The target was a DUF2007 domain-containing protein from uncultured Duncaniella sp.

Target sequence, possibly a single domain: MDLTCIAQFTNPVTADIARGMLENHGIRAIVDNGTILSVLPMPSAIGGARLMVFESDAQEALRLLGEHGDLE

Starting nanobody, numbered sequentially rather than by an antibody scheme: QVQLQESGGGLVQAGGSLRLSCAASGRASSIKIMGWFRQAPGKEREFVAAIRWSSGSTKYVDSVKGRFTISRDNSKNTVYLEMNSLKPEDTAVYYCGAVRVSIDNIDKPHLYPYWGQGTQVTVSS

All structures and outcomes described here were computed, and none was confirmed by experiment.

## Round 1: I106T

With I106T, the binder was predicted to bind the target much as before. The mutation put a smaller, polar side chain in place of a hydrophobic one in CDR3, the third binding loop. Neither version could be placed reliably on the target, so there were no contacts to compare. The starting design remained the parent sequence, the one on which the next mutation was made.

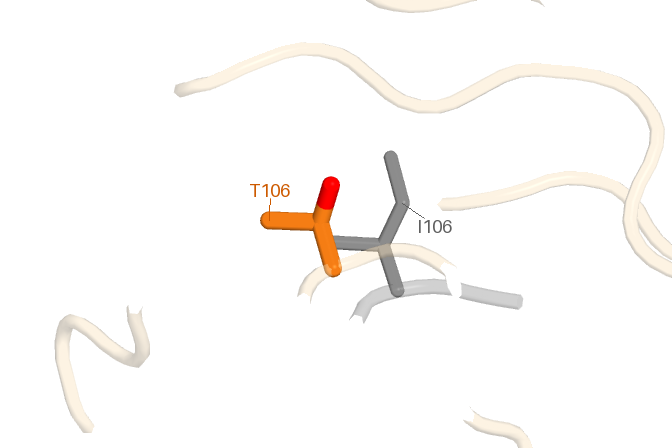
I106T, with the old side chain gray and the new one orange; target residues, blue where shown, are too distant to appear here. Only one of the repeated predictions is pictured each time, with dashes for its possible hydrogen bonds; some don't hold up in repeat predictions, and the text doesn't count them.

## Round 2: M34T

M34T, in CDR1, was predicted to favor complex formation. The binder now took up a credible position on the target, yet its new Thr34 made no consistent contact there. Any benefit was probably indirect, perhaps because the shorter side chain changed how the loops sat on the nanobody's core. M34T was carried forward.

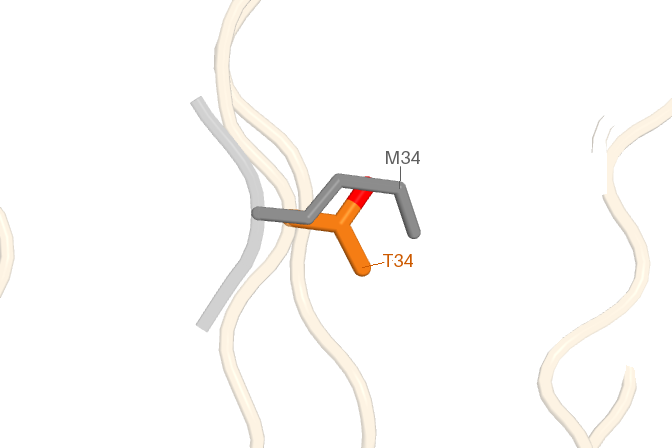
M34T, with no target residue near enough to draw.

## Round 3: L111W

When L111W was made in CDR3, predicted recognition of the target deteriorated sharply. The binder's Leu111 had rested against Leu62 on a target helix, a typical pairing of hydrophobic side chains, whereas the tryptophan variant had no dependable placement. Tryptophan is also hydrophobic, so the size and shape of its double ring were the likelier problem. Leu111 stayed.

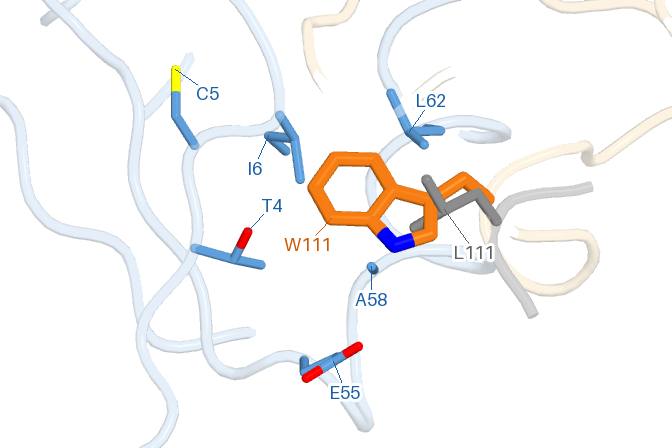
L111W beside target residues Thr4, Cys5, Ile6, Glu55, Ala58 and Leu62.

## Round 4: S102E

After the binder underwent S102E, its complex was expected to form about as readily. Neither serine nor glutamate held a lasting contact with the target from this CDR3 position, which suggested that the added negative charge had found no partner. The parent sequence was unchanged.

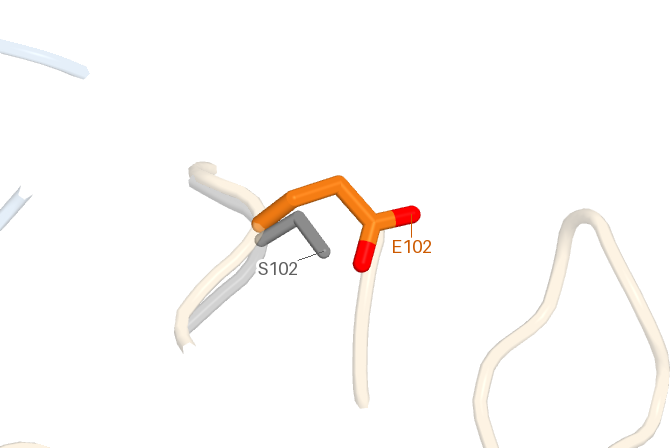
S102E, with no target residue within drawing range.

## Round 5: Y114M

Next to the parent sequence, the Y114M variant was predicted to bind far worse. Tyr114, at the end of CDR3, had lain against the target's Arg63, and with methionine the binding arrangement became uncertain. An aromatic ring offers arginine a broad, flat surface, which flexible methionine probably could not reproduce. Tyrosine was retained.

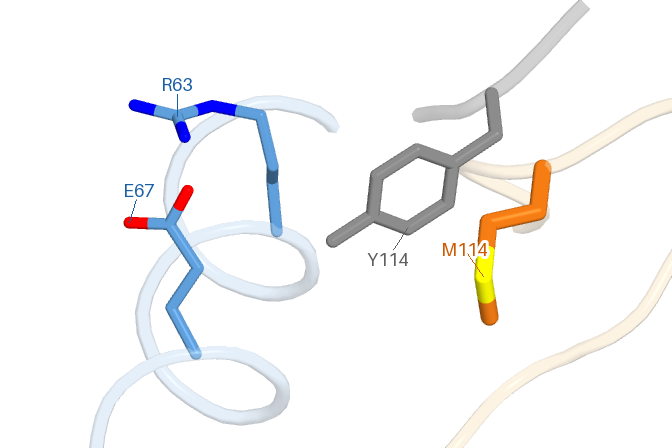
Y114M with target residues Arg63 and Glu67.

## Round 6: V101G

Relative to the parent sequence, V101G was computed to be highly detrimental to binding. Val101 in CDR3 had nestled against the target's Leu62 and Leu65, but the glycine variant gave no trustworthy complex. Glycine removes the hydrophobic side chain and loosens the backbone, and either effect could have caused the loss. The mutation was dropped.

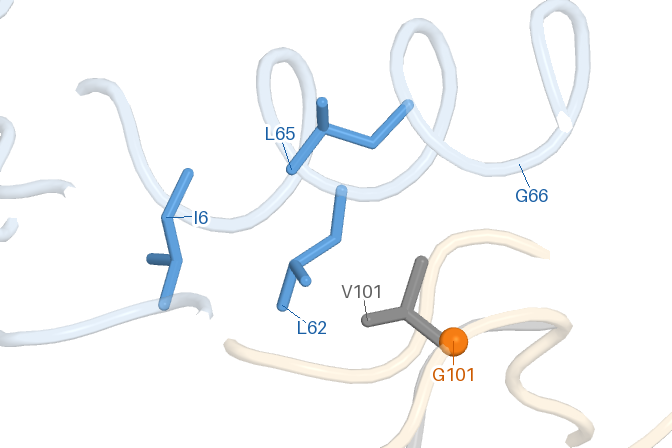
V101G laid onto the earlier design's pose, with target residues Ile6, Leu62, Leu65 and Gly66.

## Round 7: D104I and N105D

With D104I and N105D together in CDR3, the binder was predicted to bind far more avidly. Asp104 had lacked a stable contact, whereas Ile104 leaned on Gln8 in a target strand. Position 105 had no regular partner before or after. Elsewhere, the binder's Val99 gained contact with the target's Leu62, and the binder's His110 both touched and hydrogen-bonded to the target's Thr4.

Isoleucine's nonpolar surface may have helped seat the loop, but neither mutation was tested alone, so the credit belonged to the pair. Both entered the parent sequence.

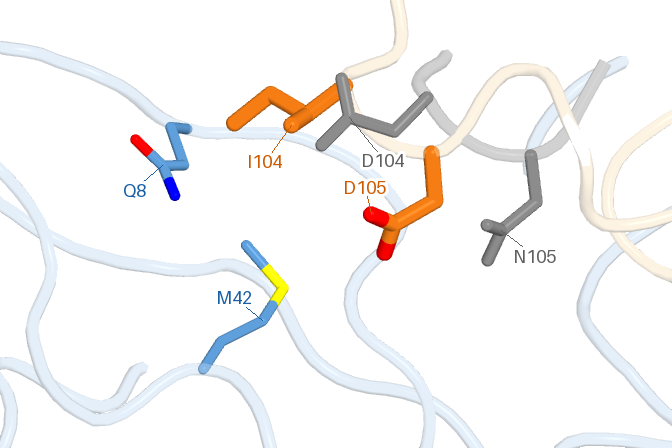
D104I and N105D with target residues Gln8 and Met42.

## Round 8: R100L and L111I

R100L with L111I was predicted to strongly disfavor complex formation. In CDR3, Arg100 had met the target's Gly66 and Leu111 the target's Leu62, while the double mutant could not be positioned with confidence. One mutation removed a charge and the other moved a side-chain branch, and this round alone could not separate their effects. Neither was kept.

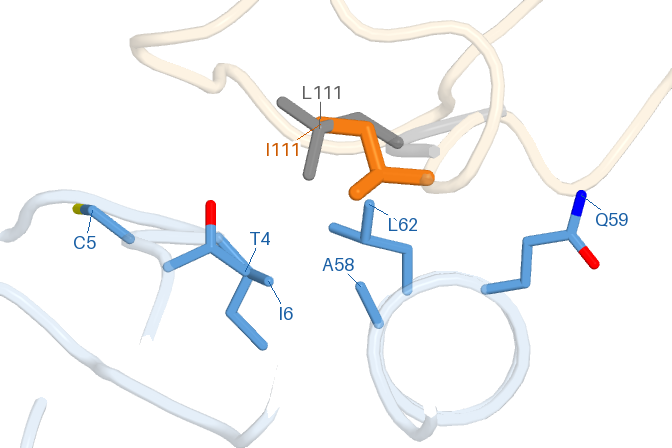
L111I with target residues Thr4, Cys5, Ile6, Ala58, Gln59 and Leu62.

## Round 9: Y112L

Once Y112L was made, modelled recognition of the target deteriorated greatly. Tyr112 in CDR3 had formed a backbone hydrogen bond with the target's Gln59, and Leu112 preserved it, so the contacts did not explain the loss. The ring may have supported the loop's own shape. Tyr112 stayed.

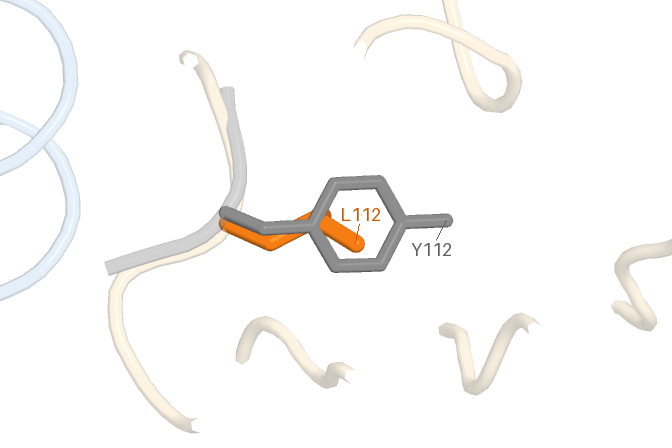
Y112L, with no target residue close enough to be shown.

## Round 10: L111F

When the binder underwent L111F, its complex was predicted to form about as readily. Phe111 kept leucine's contact with the target's Leu62 and also reached the target's Thr4 and Ala58. However, the binder's His110 lost its hydrogen bond and packing with Thr4, and the binder's Pro113 lost contact with the target's Gln59. Gains and losses apparently cancelled, which showed why a mutation's neighbours need inspecting too. The parent sequence kept leucine.

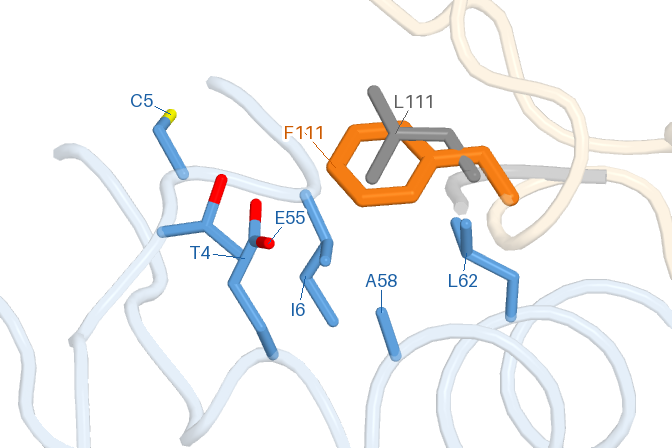
L111F among target residues Thr4, Cys5, Ile6, Glu55, Ala58 and Leu62.

## Round 11: L111I

Compared with the parent sequence, the L111I variant was expected to bind far worse. Leucine's contact with the target's Leu62 gave way to an unresolved binding mode. Isoleucine is the same size as leucine but branches next to the backbone, so shape seemed to matter here. This mutation, again rejected, was enough to account for the result of round 8, leaving the effect of R100L unknown.

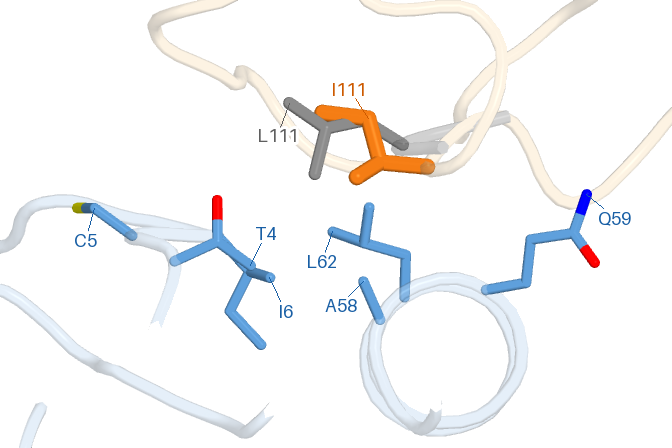
L111I near target residues Thr4, Cys5, Ile6, Ala58, Gln59 and Leu62.

## Round 12: S102V

S102V was predicted to be very detrimental to binding relative to the parent sequence. Ser102 had only grazed the target's Glu72, and Val102 made no persistent contact, while the binder's Val99 lost its hold on the target's Leu62. Since glutamate had been tolerated here, size alone was an unlikely cause. Valine's branch beside the backbone may instead have distorted the loop. Serine was retained.

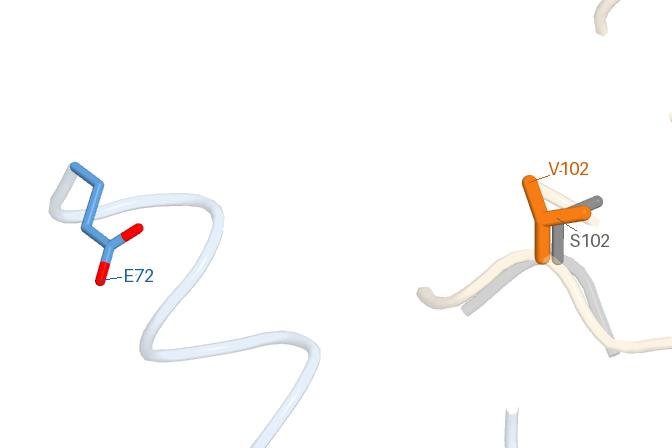
S102V with target residue Glu72.

## Round 13: V101T

With V101T, the binder was expected to bind much less avidly. Valine had sat against the target's Leu62 and Leu65, and no convincing arrangement emerged with threonine. The two side chains have nearly the same shape, but threonine carries a hydroxyl in place of a methyl group. Together with V101G, this suggested a need for nonpolar bulk against those leucines. Val101 stayed.

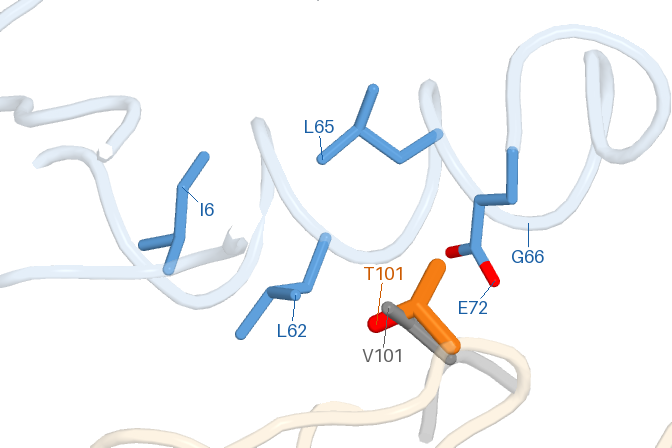
V101T with target residues Ile6, Leu62, Leu65, Gly66 and Glu72.

## Round 14: P113G

P113G was computed to heavily disfavor complex formation. Pro113 in CDR3 had fitted against Gln59, Leu62 and Arg63 on the target helix, whereas the glycine variant's placement was unreliable. Proline supplies both a compact nonpolar ring and a constrained backbone, and glycine probably suffered from offering neither. The mutation was discarded.

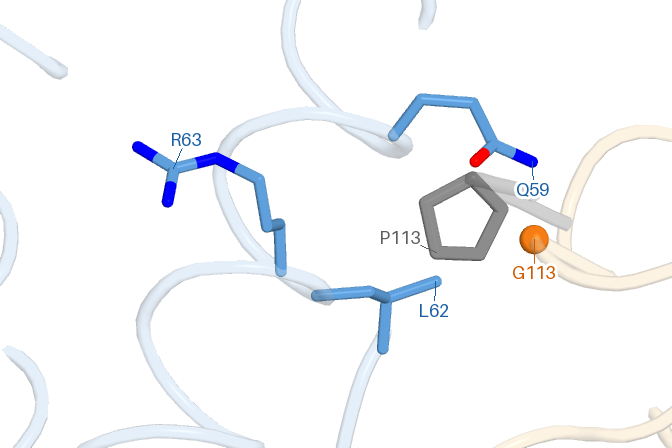
P113G facing target residues Gln59, Leu62 and Arg63.

## Round 15: P113H

When P113H was made, predicted recognition also fell steeply. Proline's fit against the target's Gln59, Leu62 and Arg63 was again replaced by an ill-defined complex. With both a smaller and a larger residue faring badly, proline's particular shape or rigidity seemed to be what counted, and it was kept.

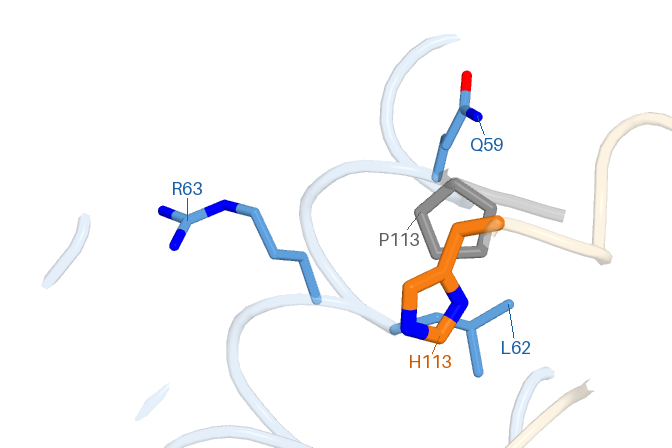
P113H facing target residues Gln59, Leu62 and Arg63.

## Round 16: Y112K

After the binder underwent Y112K, its complex was predicted to form far less readily. Tyr112 had made the backbone hydrogen bond to the target's Gln59, but the lysine variant could not be reliably located on the target. Lysine could in principle make the same bond, so this result, like Y112L, hinted at a structural role for the tyrosine side chain. The parent sequence stood.

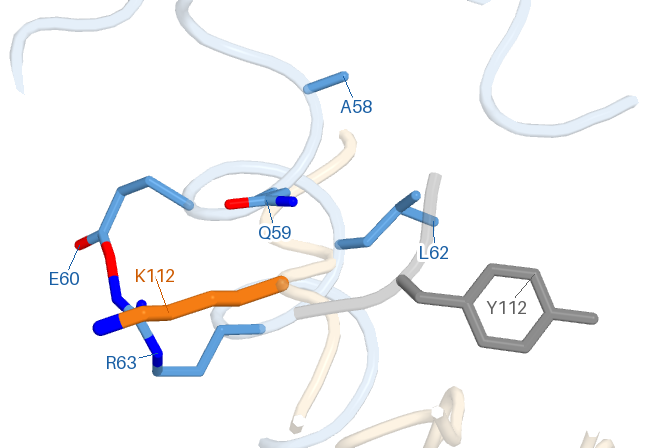
Y112K laid onto the earlier design's pose, with target residues Ala58, Gln59, Glu60, Leu62 and Arg63.

## Round 17: K32Y

Next to the parent sequence, the K32Y variant was modelled as binding far worse. Lys32 in CDR1 had merely brushed the target's Glu72, yet with tyrosine the binder's position became doubtful. Lost charge attraction or crowding by the ring might have contributed, but so faint a contact did not explain so large an effect. Lysine stayed.

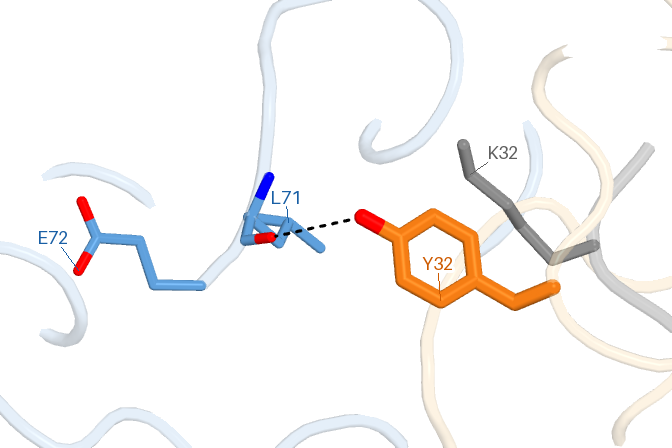
K32Y with target residues Leu71 and Glu72.

## Round 18: R100E

R100E was predicted to be beneficial for binding relative to the parent sequence. Both arginine and glutamate lay against the target's Gly66, so the charge was reversed while the contact partner stayed the same. A negative side chain may have better suited the target's nearby Arg63, although no salt bridge appeared and the target's acidic Glu67 was also close. The cause remained uncertain, and R100E was carried forward.

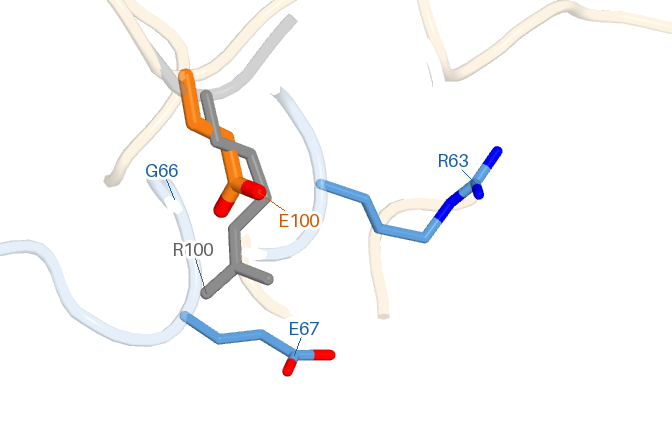
R100E with target residues Arg63, Gly66 and Glu67.

## Round 19: S102E

With S102E on the updated parent sequence, the binder was expected to bind about as before. As in round 4, neither serine nor glutamate engaged the target consistently. The position thus appeared to tolerate glutamate even after nearby residues had changed, and the mutation was not adopted.

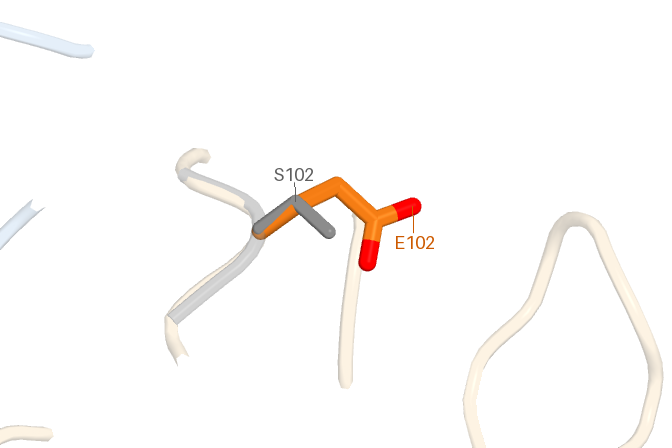
S102E, with no target residue near enough to appear.

## The final design and what the target wants

The best design combined M34T, R100E, D104I and N105D. It was predicted to bind far better than the starting nanobody, with moderate confidence in the modelled interface.

Final sequence: QVQLQESGGGLVQAGGSLRLSCAASGRASSIKITGWFRQAPGKEREFVAAIRWSSGSTKYVDSVKGRFTISRDNSKNTVYLEMNSLKPEDTAVYYCGAVEVSIIDIDKPHLYPYWGQGTQVTVSS

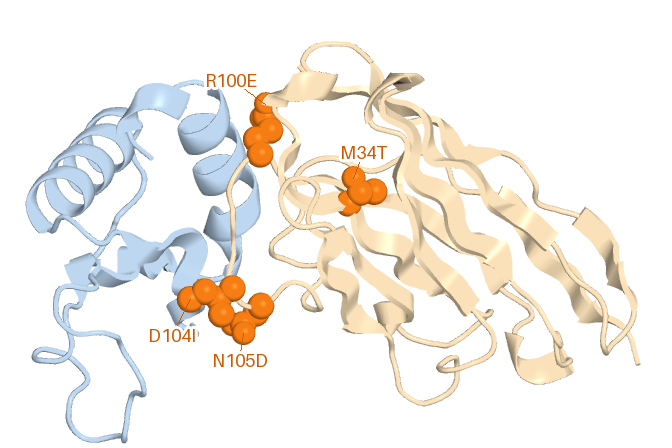
The whole final complex, with the target pale blue, the binder pale orange and the side chains that differ from the start as orange spheres.

The predictions favored a CDR3 that covered the target helix around Leu62 with nonpolar side chains. The binder's Val99, Val101, Ile103, Leu111 and Pro113 all met that leucine, and Val101 also reached the target's Ala7 and Leu65. Backbone hydrogen bonds joined binder Tyr112 to target Gln59 and binder Pro113 to target Arg63, against which binder Tyr114 also rested. Around this core, the binder's Ile104 touched the target's Gln8, its His110 engaged the target's Thr4 and Glu55, and its Arg27 in CDR1 met the target's Glu67.

Among the binder residues tried, the predictions preferred nonpolar valine at 101, leucine or phenylalanine at 111, rigid proline at 113 and aromatic tyrosine at 112 and 114. They also favored glutamate over arginine at 100, threonine over methionine at 34, and Ile104 with Asp105 as a pair. They argued against glycine or threonine at 101, tryptophan or isoleucine at 111, and giving up the proline or either tyrosine. Valine at 102 and tyrosine at 32 were also strongly disfavored, so having little contact with the target did not make a position safe to change.